# Mutating a minibinder against a DsbD N-terminal domain-containing protein

The target is the thiol:disulfide interchange protein DsbD N-terminal domain-containing protein from a Saprospirales bacterium.

Target sequence: MIIQSIYTVLLVLTGINLSTTDTIPDPIKWSFTVEKVSDLEYVLVATADIKKDWYLYSQYNTNEGPVPTSFTFSKSPTILMLQNVKEEGKVIEKHDKLFEMVISKYKSKVVFRQKYKSTNNTANITGYVTYMACNELRCLPPKDLEFNVSL

Starting binder: DRKERAKERNKELYKRAEELFFRKLRRLRELIEEPPEGMSEEEFEEKAESYIKQLAILSEMLIFYELAIKQ

The predicted pose of the binder on its target:
Amino acid sequence: MIIQSIYTVLLVLTGINLSTTDTIPDPIKWSFTVEKVSDLEYVLVATADIKKDWYLYSQYNTNEGPVPTSFTFSKSPTILMLQNVKEEGKVIEKHDKLFEMVISKYKSKVVFRQKYKSTNNTANITGYVTYMACNELRCLPPKDLEFNVSL
Amino acid sequence: DRKERAKERNKELYKRAEELFFRKLRRLRELIEEPPEGMSEEEFEEKAESYIKQLAILSEMLIFYELAIKQ
Repeated sequence: MIIQSIYTVLLVLTGINLSTTDTIPDPIKWSFTVEKVSDLEYVLVATADIKKDWYLYSQYNTNEGPVPTSFTFSKSPTILMLQNVKEEGKVIEKHDKLFEMVISKYKSKVVFRQKYKSTNNTANITGYVTYMACNELRCLPPKDLEFNVSL
Repeated sequence: DRKERAKERNKELYKRAEELFFRKLRRLRELIEEPPEGMSEEEFEEKAESYIKQLAILSEMLIFYELAIKQ
């Protein structure tokens, strides 16, 4: 019974048309804003709103499990990144059965903040966020989402 | 560039997902062949179902990463 169930599940999965997975909506809704902190200093605020039953992974996980959230900023001679990207949210840290490791993740909402300085007093900042979302049934491929924002 | 970094990332993810897949397949086989003493039928079915669900997730991940590498 169990062995036959294993073969049945594997056969069904191998027959699934992968083009149908392209129709799964991204469960993470990103919002990007810039706040002015002081003269020449700004903060990029990246907010992830996470669909019910889905998770987004902390930047501080190792690269041995789900892809951790990371920010890549376009090089600019007028932009200086200050410190690192900070996470604000209620982190869930627990052992994950699928990945067999302790994983830090978020549900509902998490905010990422990056301070930066602009030598020409323009607030514009560009780059992309790399992230991965899973629920109890599947993990979506990691995505790179570009942002280009200013005040 | 970003496309090449994404391909290399997906190759690494494929390898890790493959290692997890075969590890879980081995553990499921061991559970079926030598169930722990004192395990109830309900505990056995729950644990086996958990491995089967995990294998299904990993199978889909392997397919996604393979396709992404070929893109």

All structures and binding outcomes here are computed predictions, not measurements.

## F21N

Binder F21, in helix 1, has no steady target contact. Put simply, F21N leaves predicted binding about where it was. Asparagine finds no partner either, which may explain why the ring is dispensable. The starting design remains the parent.

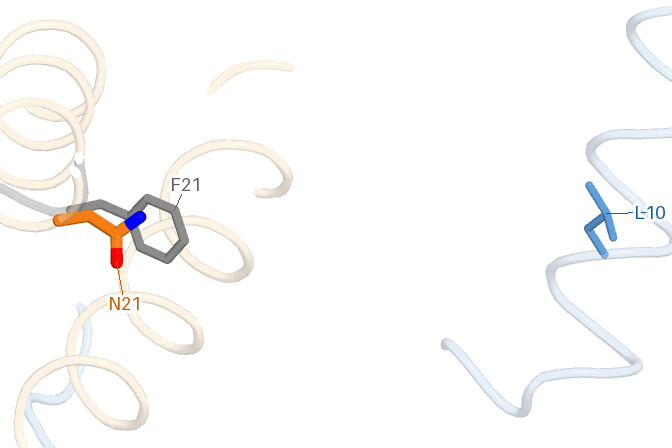
F21N near target L10, with the old side chain gray, the new one orange and target residues blue. Only one of the repeated predictions is pictured each time, with dashes for its possible hydrogen bonds; only those that persist from model to model count as bonds in the text.

## R5M

Binder R5, early in helix 1, hydrogen-bonds to target Y128. Computed against the parent, R5M comes out flat for binding. Methionine makes no steady contact, so the hydrogen bond seems to contribute little. The parent stays.

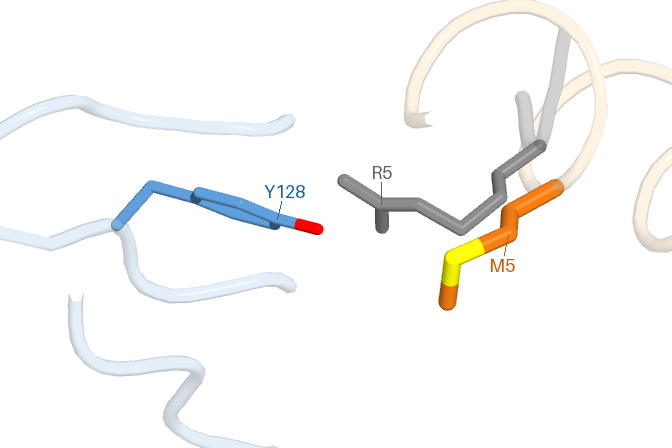
R5M beside target Y128.

## K24M

Binder K24, in helix 1, hydrogen-bonds to the backbone of target K97 and L98, packs against L98 and E100, and forms a salt bridge with E100. The K24M mutant's predicted binding is far weaker than the parent's. Methionine keeps only the packing on E100. It has similar reach but no charged amino group, which is probably what this loop needs. K24 is kept.

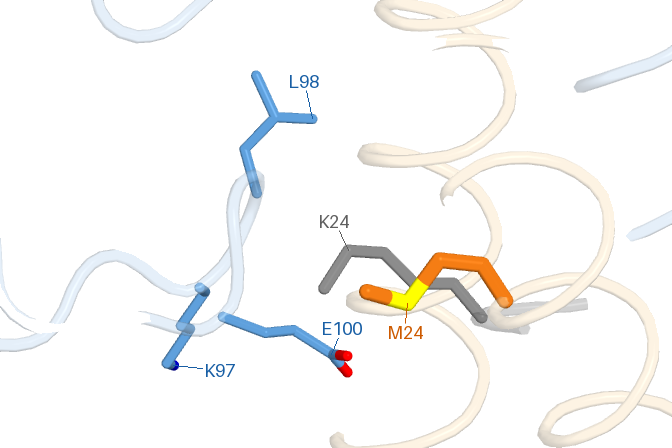
K24M with target K97, L98 and E100.

## L13F

Binder L13, in helix 1, packs against target V67 and P142. Judged against the parent, the L13F mutant's modelled hold is firmer. The ring lies against target P66, V67, F99 and M132, and probably fills this hydrophobic patch better than leucine. The pose also shifts: binder Y14 now meets target P142, and binder R9 moves to target V67 and T130. L13F becomes the parent.

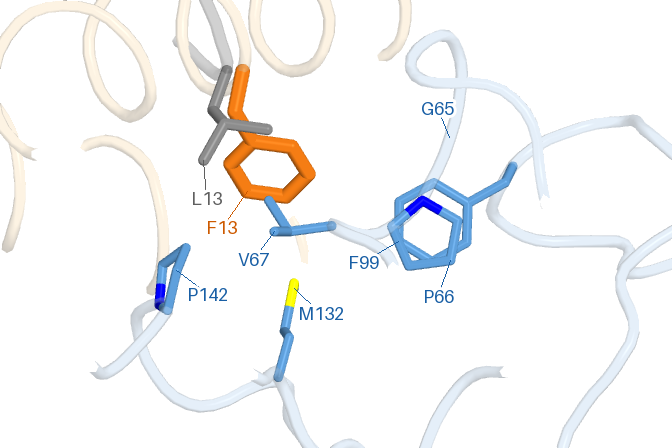
L13F among target G65, P66, V67, F99, M132 and P142.

## K24Q

Binder K24 still links the backbone of target K97 and L98 with the E100 side chain. In the prediction, K24Q hurts binding. Glutamine hydrogen-bonds to E100 but loses the salt bridge and the backbone bonds, and binder F21 and F22 lose packing near the target's N-terminus. Together with K24M, this suggests that neither length nor neutral polarity replaces lysine's charged tip. The parent stays.

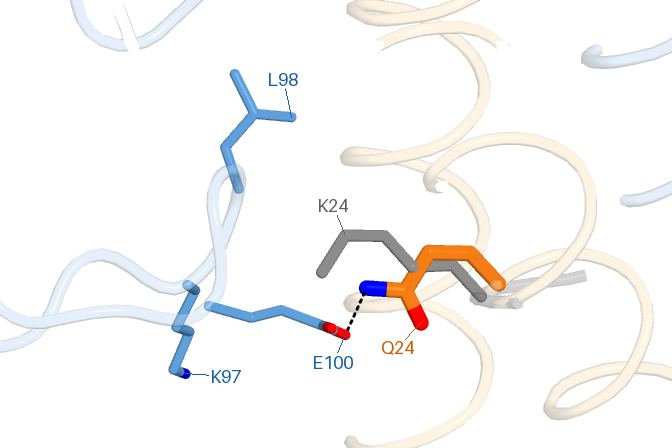
K24Q with target K97, L98 and E100.

## R2L

Binder R2, at the start of helix 1, packs on target Y128 and E146 and forms salt bridges with D144 and E146. With R2L, the binder is predicted to stick about as before. Leucine packs against the same target residues, perhaps making up for the lost charge pairing. The mutation is not carried forward.

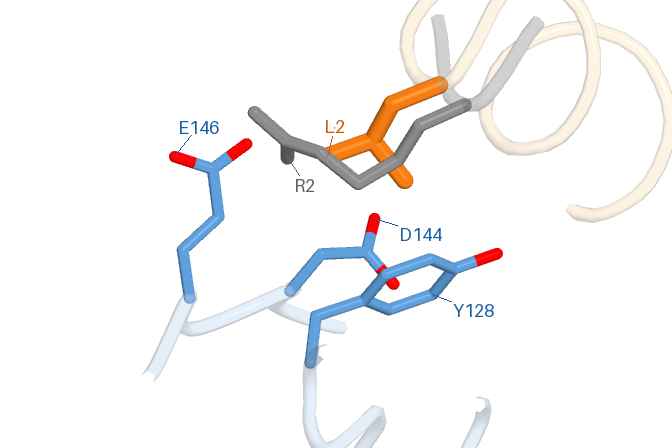
R2L with target Y128, D144 and E146.

## R5H

Binder R5 hydrogen-bonds to target Y128 in this parent too. The computed comparison of R5H with the parent is about even. The shorter histidine only grazes Y128. As with methionine, giving up the bond seems to cost little. R5 stays.

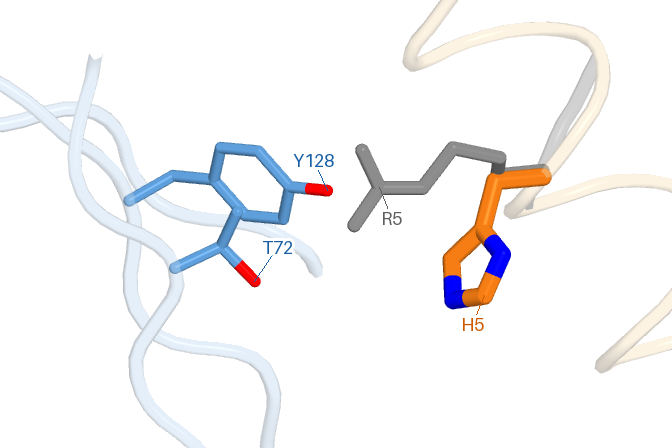
R5H near target T72 and Y128.

## F64N

Binder F64, in helix 2, packs against target T21. For the F64N mutant, predicted binding is stronger than the parent's. Asparagine hydrogen-bonds to T21, while binder F13 loses its contact with target P66. A small amide plausibly suits the threonine better than a bulky ring, which cannot offer a conventional hydrogen bond. L13F/F64N becomes the parent.

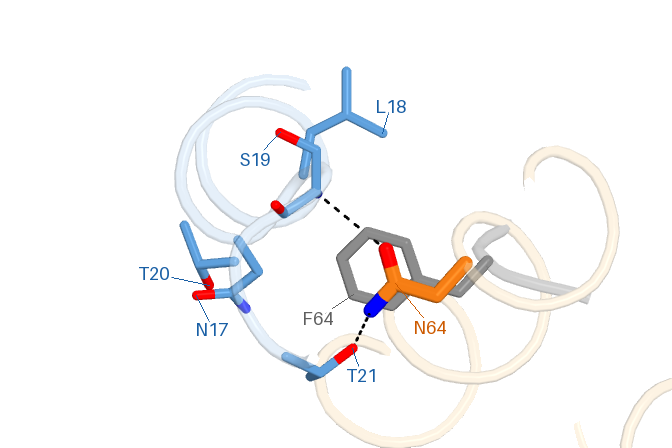
F64N beside target N17, L18, S19, T20 and T21.

## R2M

Binder R2 still packs on target Y128 and pairs with the acidic D144 and E146. Next to the parent, R2M has a modelled grip that is neither firmer nor looser. The pose shifts, and methionine packs on these residues much as leucine did. Nonpolar contact appears to serve as well as charge here. The parent is unchanged.

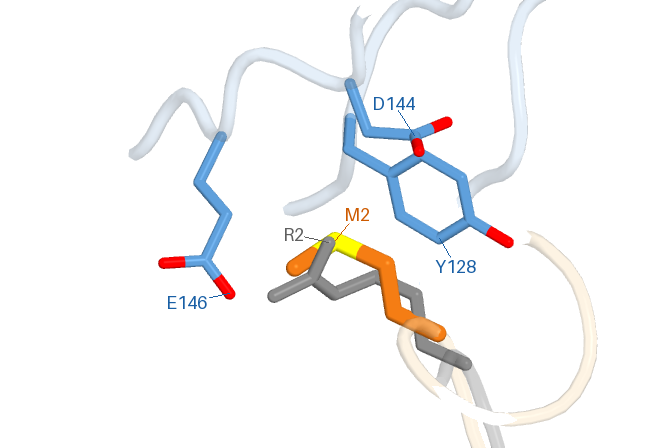
R2M with target Y128, D144 and E146.

## A56L

Binder A56, in helix 2, lightly brushes target L10 and L13. A56L seems not to matter for predicted binding. Leucine only skims target N17, so the extra bulk apparently finds no pocket to fill. Alanine is kept.

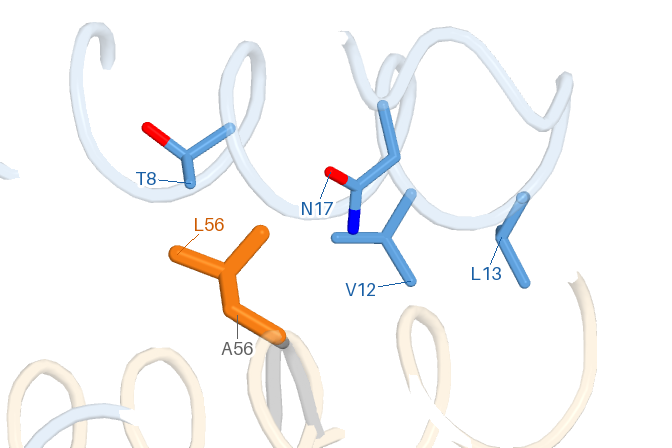
A56L near target T8, V12, L13 and N17.

## R23E

Binder R23, in helix 1, forms a salt bridge with target E100. In short, R23E is expected to bind about as tightly as the parent. Glutamate has no steady contact, the pose shifts, and binder R16 loses a hydrogen bond to the backbone of target G65. The charge reversal may be tolerated because binder K24 and R27 still pair with E100. The parent stays.

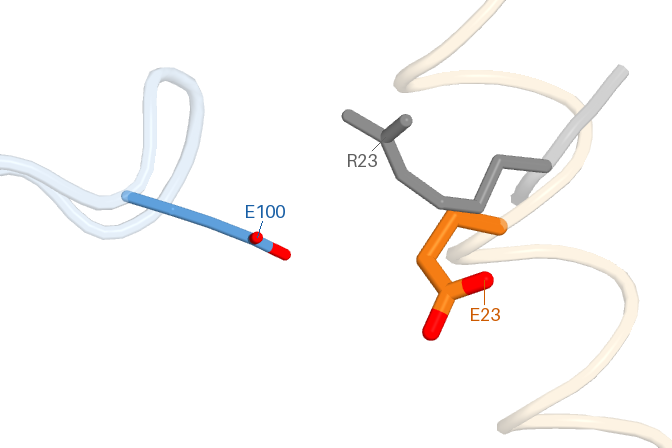
R23E near target E100.

## Y14R

Binder Y14, in helix 1, packs against target P142. Computed against the parent, Y14R is strongly negative for binding. Arginine makes no steady contact and the pose shifts. New packing elsewhere, including binder Y65 on target P141, does not compensate. Aromatic rings pack well on proline, and a flexible, charged chain is probably a poor substitute. Y14 is kept.

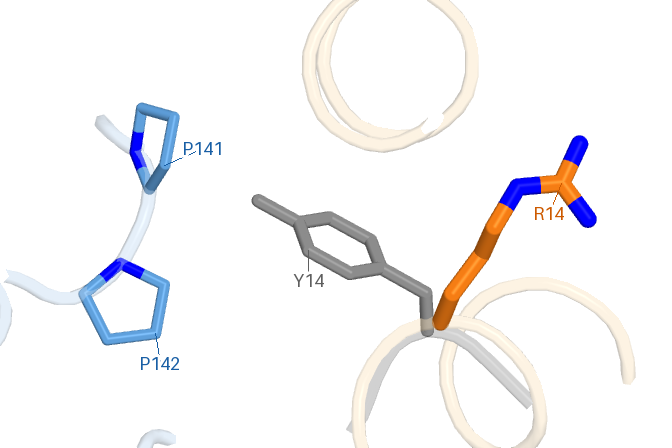
Y14R beside target P141 and P142.

## R29M

Binder R29, in helix 1, has no lasting contact with the target. The R29M mutant's predicted binding is on par with the parent's. Methionine stays clear of the target too, consistent with a position outside the interface. The parent stays.

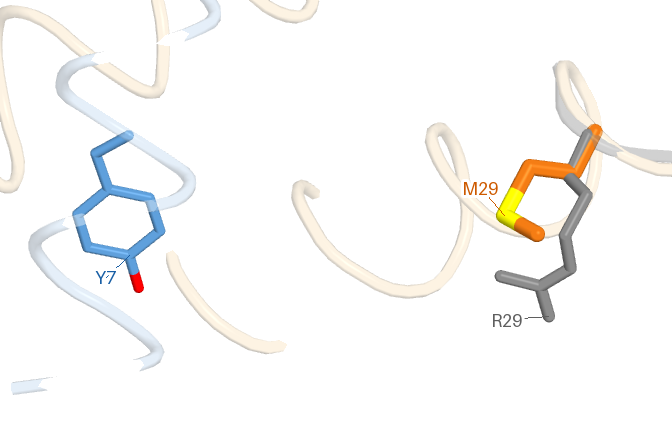
R29M with target Y7.

## I63V

Binder I63, in helix 2, packs against target L18. Set against the parent, I63V holds the target about equally well in the model. Valine retains the L18 contact, so the smaller branched side chain seems sufficient. The mutation is not adopted.

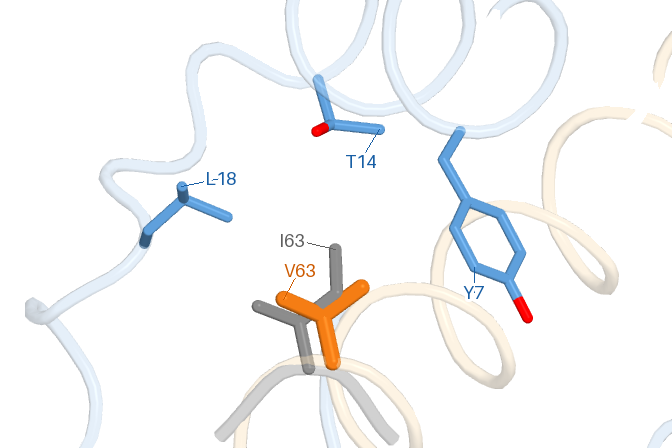
I63V near target Y7, T14 and L18.

## F13M

Binder F13 packs against target G65, V67, F99 and M132. F13M appears to weaken predicted binding. Methionine keeps V67 and M132 but loses G65 and F99. The pose shifts, separating binder Y14 from target P142 and breaking the salt bridge from binder R2 to target D144. Both leucine and methionine fare worse than phenylalanine, suggesting that the patch needs a broad ring as well as hydrophobicity. F13 stays.

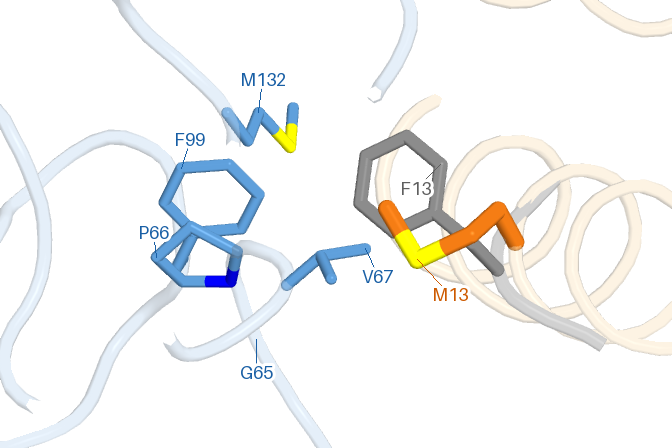
F13M among target G65, P66, V67, F99 and M132.

## L55I

Binder L55, in helix 2, makes no steady target contact. Simply put, L55I leaves predicted binding much the same. Isoleucine also makes none, and binder I63 loses its packing on target L18 at no evident cost. The parent is retained.

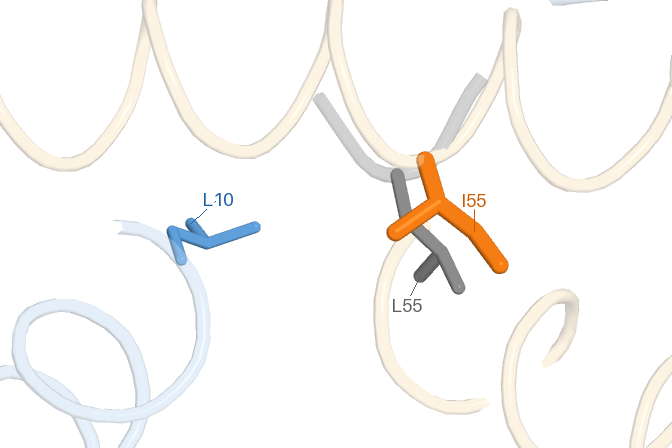
L55I near target L10.

## R27A

Binder R27, in helix 1, forms a salt bridge with target E100. The computed outcome for R27A, relative to the parent, is neutral. Alanine does not reach the target. As at binder position 23, this bridge looks expendable while the neighbouring basic residues remain. The parent stays.

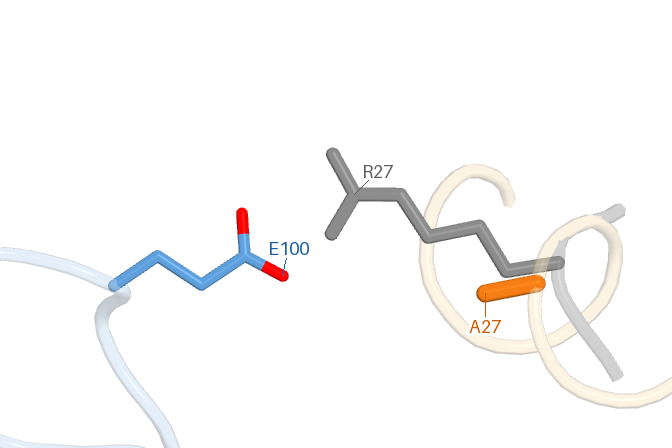
R27A near target E100.

## L28Q

Binder L28, in helix 1, has no consistent target partner. Predicted binding for L28Q is level with the parent's. Glutamine gains no partner, so the change in polarity probably has little bearing on the interface. L28 is kept.

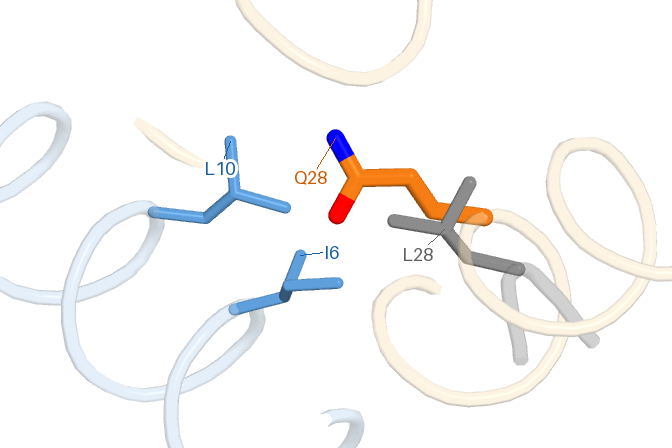
L28Q near target I6 and L10.

## R27Y

Binder R27 again starts out paired with target E100. Judged against the parent, R27Y has a similar predicted hold. Tyrosine makes only marginal contact with E100. With both a small and an aromatic replacement tolerated, this position seems to ask for little. The parent stays.

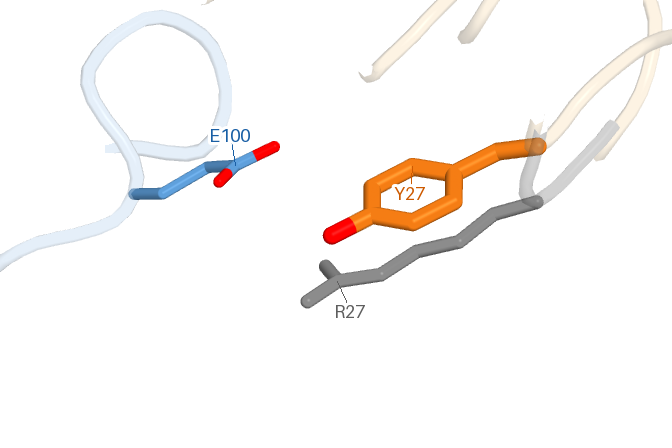
R27Y near target E100.

## What the predictions favor against this target

The best design overall is L13F/F64N, which has a confidently modelled interface and is predicted to bind better than the starting design.

Final binder: DRKERAKERNKEFYKRAEELFFRKLRRLRELIEEPPEGMSEEEFEEKAESYIKQLAILSEMLINYELAIKQ

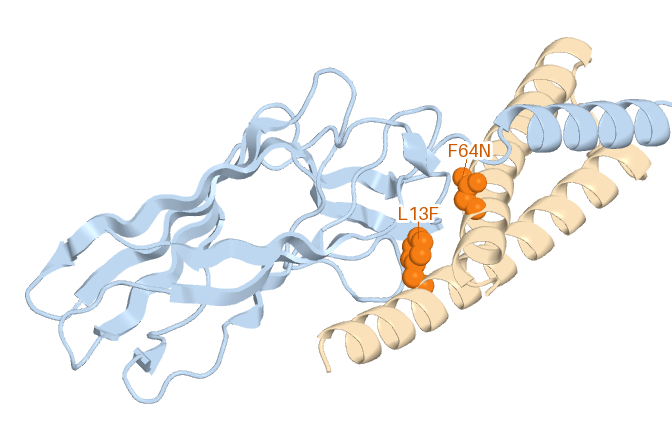
The final complex, with the target pale blue, the binder pale orange and the side chains that differ from the start as orange spheres.

The predictions favor aromatic rings at binder positions 13 and 14: phenylalanine against target G65, V67, F99 and M132, and tyrosine against target P142. They favor lysine at binder position 24, where it reaches both the backbone of target K97 and L98 and the charge of E100. At binder position 64, they prefer an asparagine that hydrogen-bonds to target T21 over a phenylalanine that only packs there.

Other modelled contacts are untested by mutation. Binder R9 pairs with target D144, and binder R16 bonds to the backbone of target N63, E64 and G65. Binder Q54, I57 and L58 gather around target L98, while binder E60 pairs with target R138.

Binder R2, R5, R23 and R27 each tolerate replacement on their own, so a salt bridge or hydrogen bond in a model need not be an important one. The changes to avoid, by these predictions, are leucine or methionine at binder position 13, arginine at 14, and loss of the charged lysine at 24.